# Fitting a minibinder to a strand and helix of a SnoaL-like protein

An exposed β-strand poses a particular chemical problem: its backbone offers hydrogen bonds, but a partner must line up precisely to use them while also fitting the side chains around it. In this target, a SnoaL-like domain-containing protein from Phycisphaerae, such a strand lies beside a helix bearing both small nonpolar and charged residues. All structures and binding effects described here are computed, not measured.

Target sequence: MAKKSKKSPAPKPAAKKSASKKPAAKKPAKSGAKSGASKLAPKPVSSGKGATPAEIGAAVVAHLNSGAMSDTPLWDKFWSDAIESIEGSGMGWAGRKAMEAKCAEFMGENEILGCRASGPFVGATGFAVHIEIELKPKGGDVMQMKEVAVYTVKNGKVVREEFMYGGC

Starting binder, 71 residues: SLEEIRRRALALARRIRERLKARGSKVSIEGDFANGRPYFLLIPDDSATVEEINALFREVLDELEAFRASQ

Modelled complex:
């Protein structure tokens, strides 16, 4: 039953054979995009209000293992509208709408046959989850993908997700 | 060299960004470089549709793939 879950904003390494396939809501043209890497690096957790990394991580793992058909309830509760979604290819999507577009493209190109999540592994800036996906690309053979998804939490919300594959 | 690759990747991101701006695209791009590889962030404005975002993704992906092949 770990199937059909569109895992968390789902890494798309092989999904597009591009292995990649990103923000703006709160990001005027100049923010974070200065190649300073600060947008792509974990930031210290600034908790004090809202859900903790451990609480969000537990919810993410439970959701991914639930067979849920949609990640929207999880995103509505715990994702920042200014989410940055980074794939192992180096492609990123900024903002909730861009992240949703990425996920819709992935789901249109692949049939998800199963998903299992392990964790959360909680750290100072957020949490990580190990994810195993069985999928079938259109016109392709069933394949298995393994990845580590790393989530940065700030003020009770996931503000960055990065999917790491090919060595993890 | 790693610095040479970094310079080329950021230059590519700048060229794409300027091209998109010149044609009034609702989606912009920013470039970064970390851990020996380029990163490109797609940044749609509020009016961009899913179709516009995904069309730009495919365009940028083609250029990224060409960049990788030229290394």
């Amino acid at each position: 039953m770990a199937k059909k879950s569109k895992k968390s904003p789902a890494p798309k390494p092989a999904a597009k054979k591009s292995a990649s396939k990103k923000p703006a809501a709160k990001k005027p043209a100049k923010s974070g995009a200065k190649s300073g890497a600060s947008k792509l690096a974990p930031k210290p957790v600034s908790s004090g209000k809202g859900a903790t990394p451990a609480e969000i991580g537990a919810a993410v793992v439970a959701h991914l293992n639930s067979g849920a058909m949609s990640d929207t309830p999880l995103w509505d509760k715990f994702w920042s509208d200014a989410i940055e979604s980074i794939e192992g290819s180096g492609m990123g999507w900024a903002g909730r709408k861009a992240m949703e577009a990425k996920c819709a493209e992935f789901m249109g190109e692949n049939e998800i046959l199963g998903c299992r999540a392990s964790g959360p592994f909680v750290g100072a800036t957020g949490f990580a989850v190990h994810i195993e996906i069985e999928l079938k690309p259109k016109g392709g053979d069933v394949m298995q993908m393994k990845e580590v998804a790393v989530y940065t939490v700030k003020n009770g919300k996931v503000v960055r997700e990065e999917f790491m594959y090919g060595g993890c | 060299s790693l610095e040479e690759i970094r310079r080329r990747a950021l230059a590519l991101a700048r060229r794409i960004r300027e091209r998109l701006k010149a044609r009034g695209s609702k989606v912009s791009i920013e470039g970064d470089f970390a851990n020996g590889r380029p990163y490109f962030l797609l940044i749609p404005d509020d009016s961009a549709t899913v179709e516009e975002i995904n069309a730009l993704f495919r365009e940028v992906l083609d250029e990224l793939e060409a960049f990788r092949a030229s290394q």

The binder's second strand pairs through Phe40 and Leu42 with the backbone of target Gly90, Gly92 and Ala94. The following loop hydrogen-bonds to target Lys97, and the second helix covers target Met91, Trp93 and Ala101 and reaches Glu105. Each trial mutates the template, meaning the best design so far, and is compared with it.

## The surface around target Met91 and Trp93

Trial 1, Leu42His/Phe57Ile, scores far below the template. Binder Leu42 on the strand and Phe57 on the helix both rest against target Met91 and Trp93, and the variant cannot be placed reliably. A polar histidine may suit this greasy patch poorly, though neither mutation is tested alone.

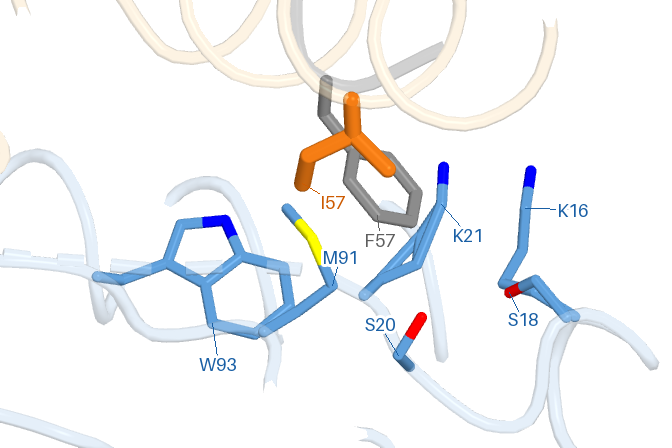
Phe57Ile laid onto the template's pose near target Met91 and Trp93, with the old side chain gray, the new one orange and target residues blue. In every panel, a dashed line is a polar contact in that particular model; some don't hold up in repeat predictions, and the text doesn't count them.

## The binder's loop and second helix

In trial 2, Asp46Gln/Ala48Gln/Leu61His brings a large predicted loss. Binder loop residues 46 and 48 hydrogen-bond to target Lys97 through their backbones, while helical Leu61 has no consistent contact. Glutamine could make the same backbone bonds, so the contacts do not explain why no dependable pose emerges.

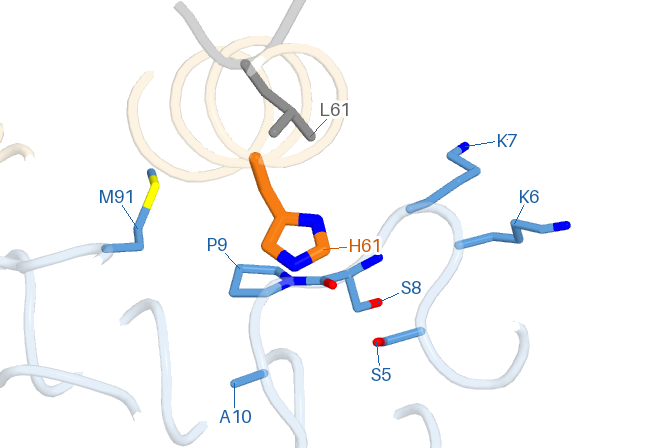
Leu61His with target Met91 and the stretch from Ser5 to Ala10.

Trial 3, Glu30Gly/Phe57Val/Arg58Asn, is predicted to diminish binding. Valine still meets target Met91 and Trp93, and binder position 30, on the first strand, stays out of contact. Neutral, shorter Asn58 loses arginine's salt bridge to target Glu105, and as the pose shifts, binder Asn54 loses its hydrogen bond to target Ala101. These polar losses are a plausible cause.

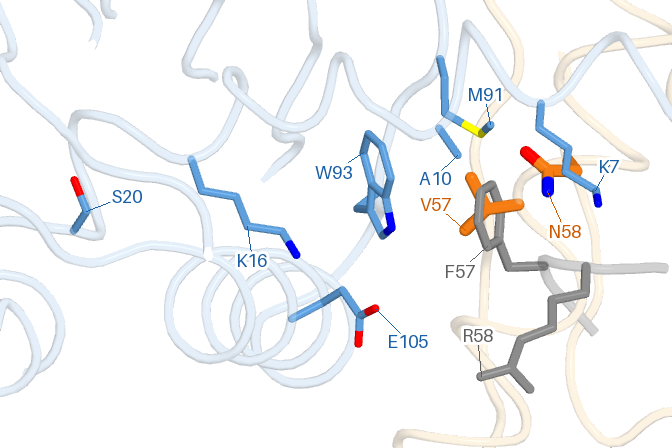
Phe57Val and Arg58Asn with target Met91, Trp93 and Glu105.

Asp45Glu/Arg68His, in trial 4, scores below the template. Either acid at binder loop position 45 only grazes target Lys97. On the helix, Arg68 donates a hydrogen bond to the backbone of target Ser89, whereas histidine merely brushes Ser89 and Gly90 in a shifted pose. Arginine's reach probably matters here.

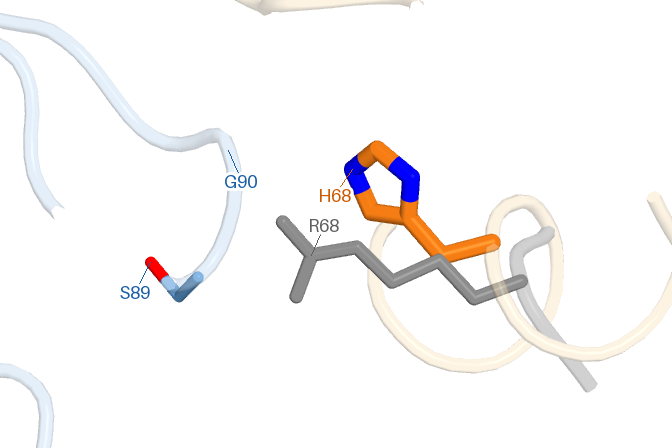
Arg68His near target Ser89 and Gly90, with the old binder laid onto the new pose.

Trial 5 introduces Glu30Tyr/Phe57Trp/Val60Tyr, for a predicted loss. Binder Phe57 and Val60 already lie against target Met91, while Glu30 makes no lasting contact. Larger rings might crowd the methionine, but the variant's placement is too uncertain to show this.

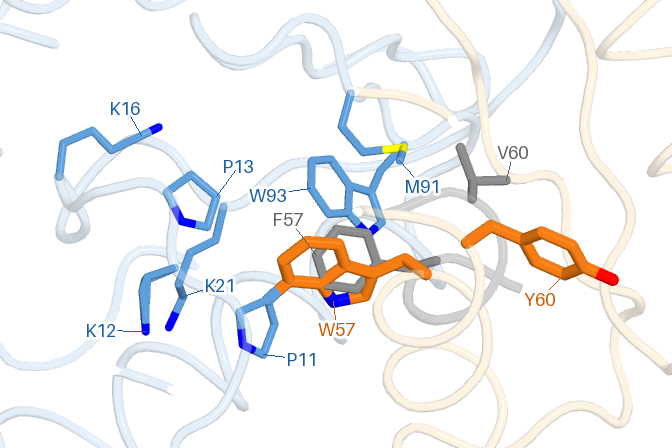
Phe57Trp and Val60Tyr with target Met91 and Trp93.

With Leu10Val/Pro44Asn/Leu61Phe, trial 6 scores far below the template. Of these binder residues only Pro44, at the end of the pairing strand, has a steady contact, with target Ala98. No reliable pose remains. Losing proline's rigid, nonpolar ring could be responsible, as could a disturbance of the binder's own fold by the two helix mutations.

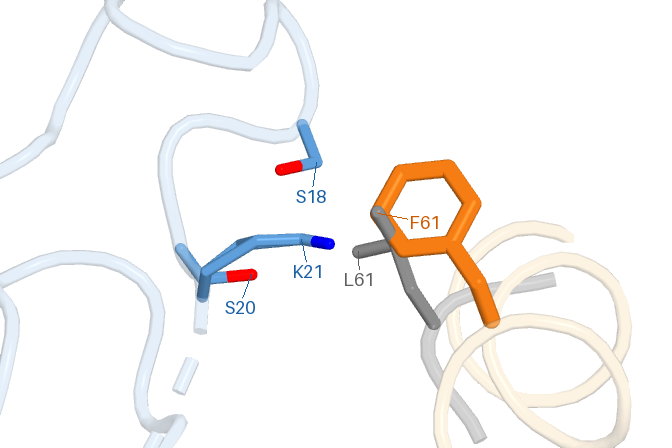
Leu61Phe laid onto the template's pose, with target Ser18, Ser20 and Lys21.

## The two ends of the interface

Trial 7, Tyr39Arg/Val50Ala, is predicted to boost binding and becomes the template. On the binder's strand, Arg39 keeps tyrosine's contacts with target Ile86 and Gly90 and adds a salt bridge to Glu162. On the helix, the smaller Ala50 still touches target Ala101. The pose shifts: binder Asn54 gains a hydrogen bond to target Glu105, while binder Arg37 loses its bond to the Gly88 backbone. The new charge pair and the altered seating of the helix may both contribute.

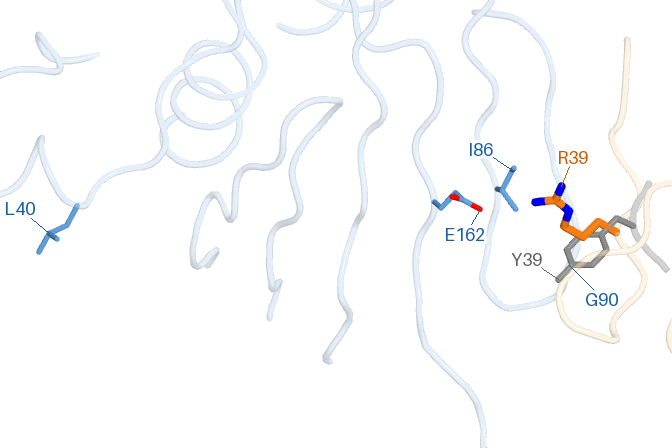
Tyr39Arg with target Ile86, Gly90 and Glu162.

Ala48Ile alone, in trial 8, produces a large predicted loss. Binder Ala48 offers its backbone to target Lys97, and with isoleucine there the complex has no trustworthy pose. A bulky, β-branched side chain may distort the loop that presents this hydrogen bond.

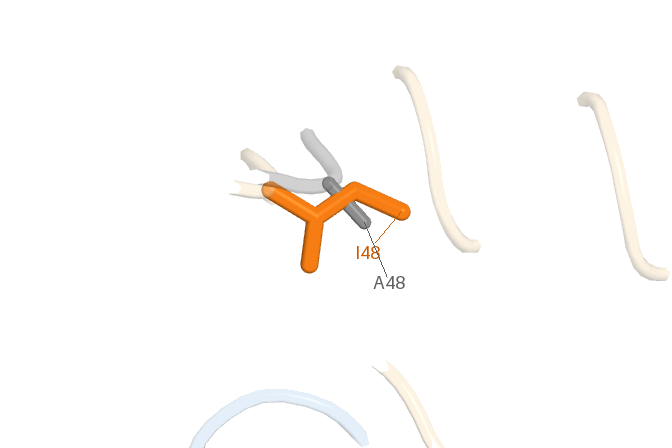
Ala48Ile, with no target residue close enough to be drawn.

Trial 9, Leu61Lys, yields a predicted gain and is carried forward. In the current template, binder Leu61 lies against target Met91, which lysine hardly touches. The contacts do not explain the gain, although a flexible, charged side chain may suit a partly exposed helix position.

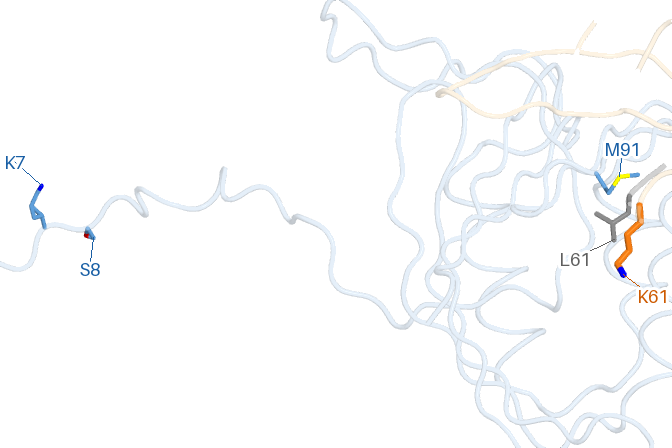
Leu61Lys with target Lys7, Ser8 and Met91.

## Against the target's helix

Trial 10, Arg37His/Asp46Gln/Asn54Val, is predicted to diminish binding sharply. Binder position 37 loses its faint contact with target Gly88, while Gln46 keeps the backbone bond to Lys97. Valine cannot replace the hydrogen bond from binder Asn54 to the backbone of target Ala101, and only skims Ala101 and Glu105. The pose shifts, separating binder Ala50 from target Ala101 and binder Leu64 from target Gly90. The missing amide is a likely contributor.

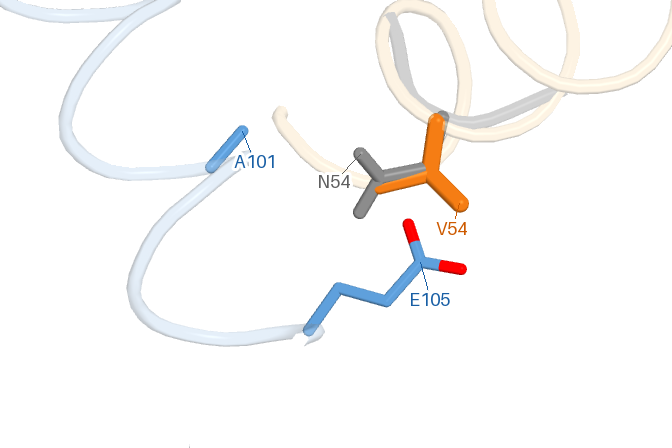
Asn54Val near target Ala101 and Glu105, with the old binder laid onto the new pose.

In trial 11, Ile53Arg scores far below the template. Binder Ile53 nestles against target Lys97, Ala98 and Ala101, but arginine leaves these for Trp93. The binder also loses the Ala48 bond to target Lys97, the Ala50 contact with Ala101 and the Arg39 contact with Gly90. A long, charged side chain apparently cannot replace a compact hydrophobic one on this shallow surface.

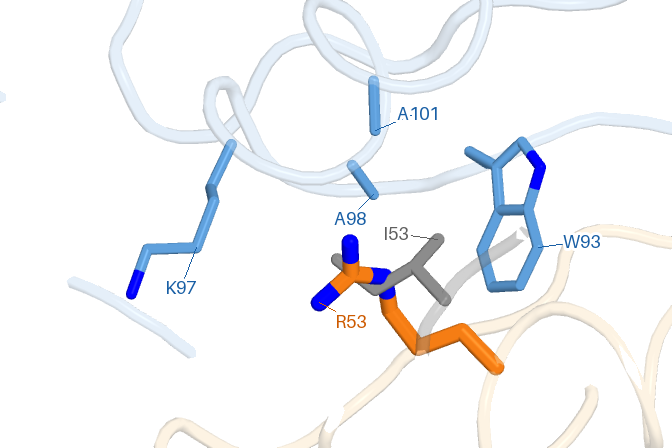
Ile53Arg with target Trp93, Lys97, Ala98 and Ala101.

## Along the paired strands

Trial 12, Leu41Arg, gives a predicted loss. Binder Leu41 lies across target Gly92, Trp93 and Ala94. Arginine forms a salt bridge with target Glu84 but retains only Gly92 from that patch. An exposed charge pair competes with water, and here it seems worth less than the nonpolar packing it replaces.

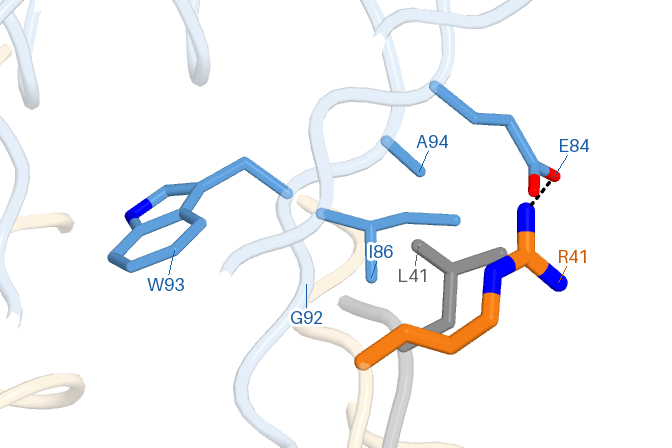
Leu41Arg with target Glu84, Gly92, Trp93 and Ala94.

A large predicted loss follows Leu42Val/Ile43Phe/Ala50Val in trial 13. Binder Val42 keeps the backbone bonds to target Gly92 and Ala94 but no longer reaches Met91 or Trp93. Phe43 and Val50 preserve their positions' contacts with target Ala94 and Ala101, respectively. Although binder Phe40 now touches target Met91, binder Leu41 loses Trp93 and Ala94, and Leu64 loses Gly90. Strand pairing appears insufficient without the surrounding packing.

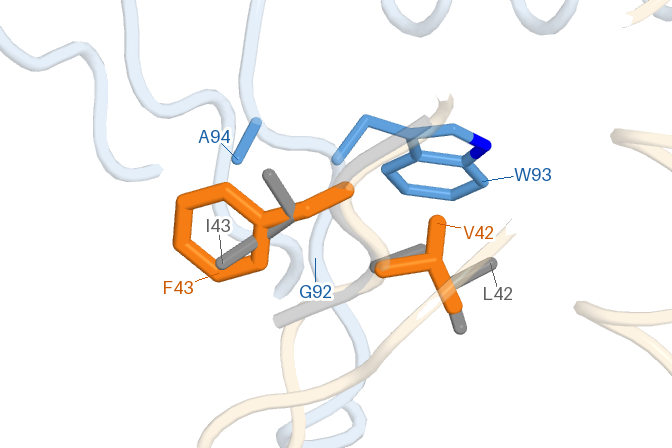
Leu42Val and Ile43Phe near target Gly92, Trp93 and Ala94, with the old binder laid onto the new pose.

Trial 14, Phe40Tyr/Leu41Ile/Asn54Asp, also scores far below the template. Binder Tyr40 keeps the strand pairing, and Ile41 keeps leucine's contacts while adding target Ile86. Asp54, however, cannot donate asparagine's hydrogen bond to target Ala101 and puts a negative charge beside Glu105. That repulsion is the most evident suspect, though binder Leu64 also loses target Gly90.

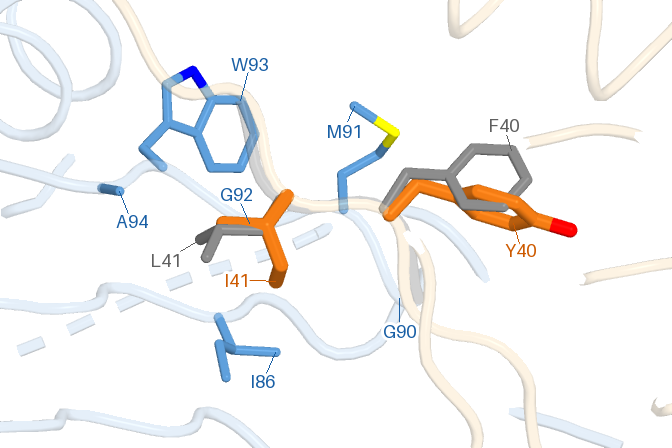
Leu41Ile and Phe40Tyr along target Ile86 and Gly90 to Ala94, with the old binder laid onto the new pose.

Trial 15 combines Phe40Leu/Leu41Ile/Pro44Lys and is predicted to diminish binding greatly. In the template, these binder residues pair with the target strand, cover Trp93 and touch Ala98, respectively. The variant has no credible pose. Replacing Pro44 again accompanies a large loss, as in trial 6, but neither trial isolates it.

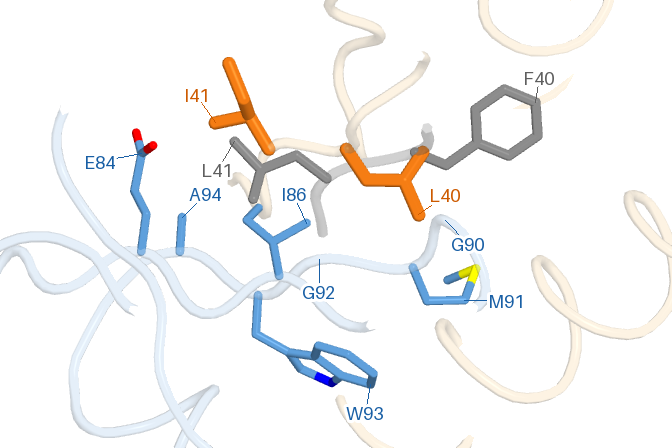
Phe40Leu and Leu41Ile laid onto the template's pose, with target Glu84, Ile86 and Gly90 to Ala94.

## Side chains flanking target Trp93

Trial 16, Pro38Leu/Phe57Gly/Gln71Asn, scores above the template and replaces it. Binder position 38 still just brushes target Gly90, and terminal position 71 remains out of contact. Gly57 gives up phenylalanine's packing on target Trp93 and scarcely meets Met91. The salt bridge from binder Arg39 to target Glu162 also disappears, as does the contact of binder Leu42 with Met91. These contacts do not account for the predicted gain, but the ring at position 57 is evidently dispensable in this combination.

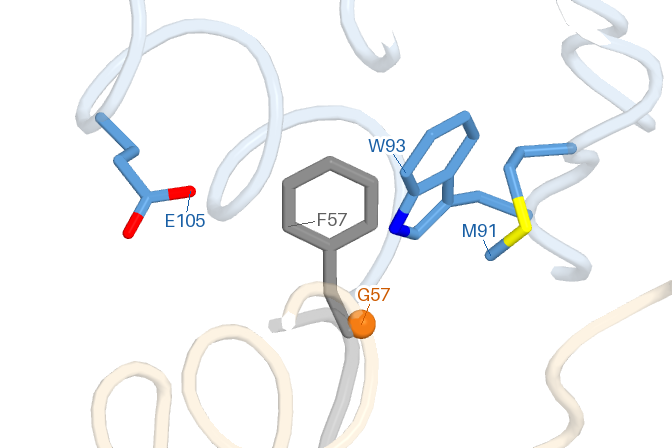
Phe57Gly with target Met91, Trp93 and Glu105.

Trial 17, Leu41Lys/Ala48Val/Ile53Leu, results in a predicted loss. Like arginine before it, binder Lys41 pairs with target Glu84 and loses Trp93, though it keeps Gly92 and Ala94. Val48 loses the backbone bond to target Lys97, and Leu53 trades Lys97 and Ala101 for Trp93 while retaining Ala98. New contacts from binder Leu42 to target Met91 and from Ile43 to Ala94 apparently do not compensate.

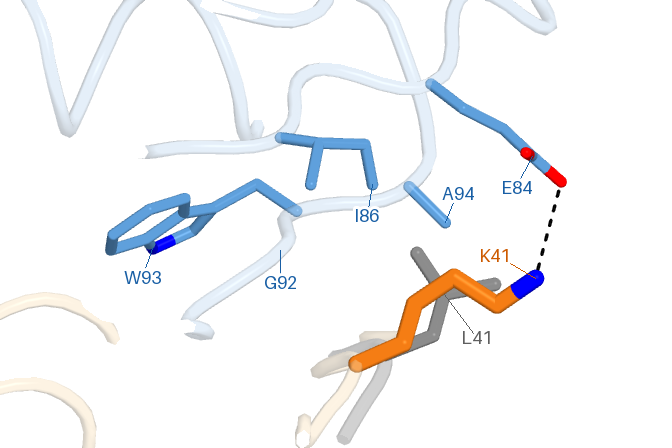
Leu41Lys with target Glu84, Gly92, Trp93 and Ala94.

## What the target wants from a binder

The best design comes from trial 16 and carries Pro38Leu/Tyr39Arg/Val50Ala/Phe57Gly/Leu61Lys/Gln71Asn. It scores far above the starting binder, and its interface is predicted with confidence.

Final sequence: SLEEIRRRALALARRIRERLKARGSKVSIEGDFANGRLRFLLIPDDSATAEEINALGREVKDELEAFRASN

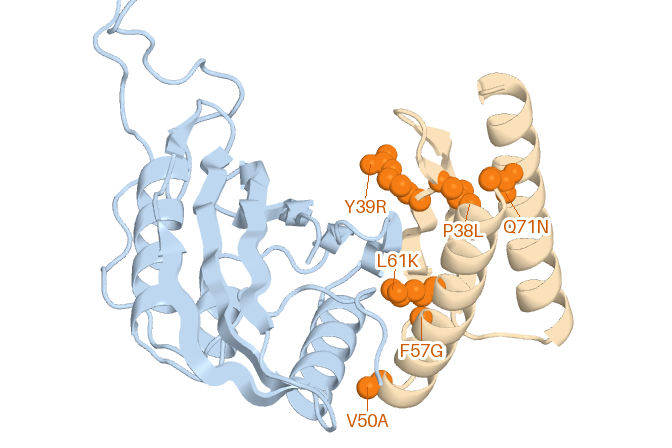
The final complex, with the target pale blue, the binder pale orange and side chains that differ from the start as orange spheres.

The predictions favor a binder strand that pairs through positions 40 and 42 with target Gly90, Gly92 and Ala94, with leucines at 41 and 42 covering Trp93. Binder Phe40, Val60 and Leu64 supply nonpolar packing around target Met91, joined by Lys61, which also touches Ser5 in the final model. Against the target's helix, they favor compact hydrophobic Ile53, rigid Pro44 and a small Ala48 in the loop whose backbone meets Lys97.

At the polar margins, the favored pattern is an amide at binder position 54 for the backbone of target Ala101, Arg58 for Glu105, and arginines at 37 and 68 for the backbones of Gly88 and Ser89. Support for these comes from the modelled contacts and combined mutations. Arg39, Ala50 and Gly57 likewise arrive with other mutations, and the bridge to Glu162 does not persist.

The predictions argue against branched bulk at binder position 48, arginine at 53 and, less directly, an acid at 54. They also disfavor trading the nonpolar packing of Leu41 for a salt bridge to target Glu84.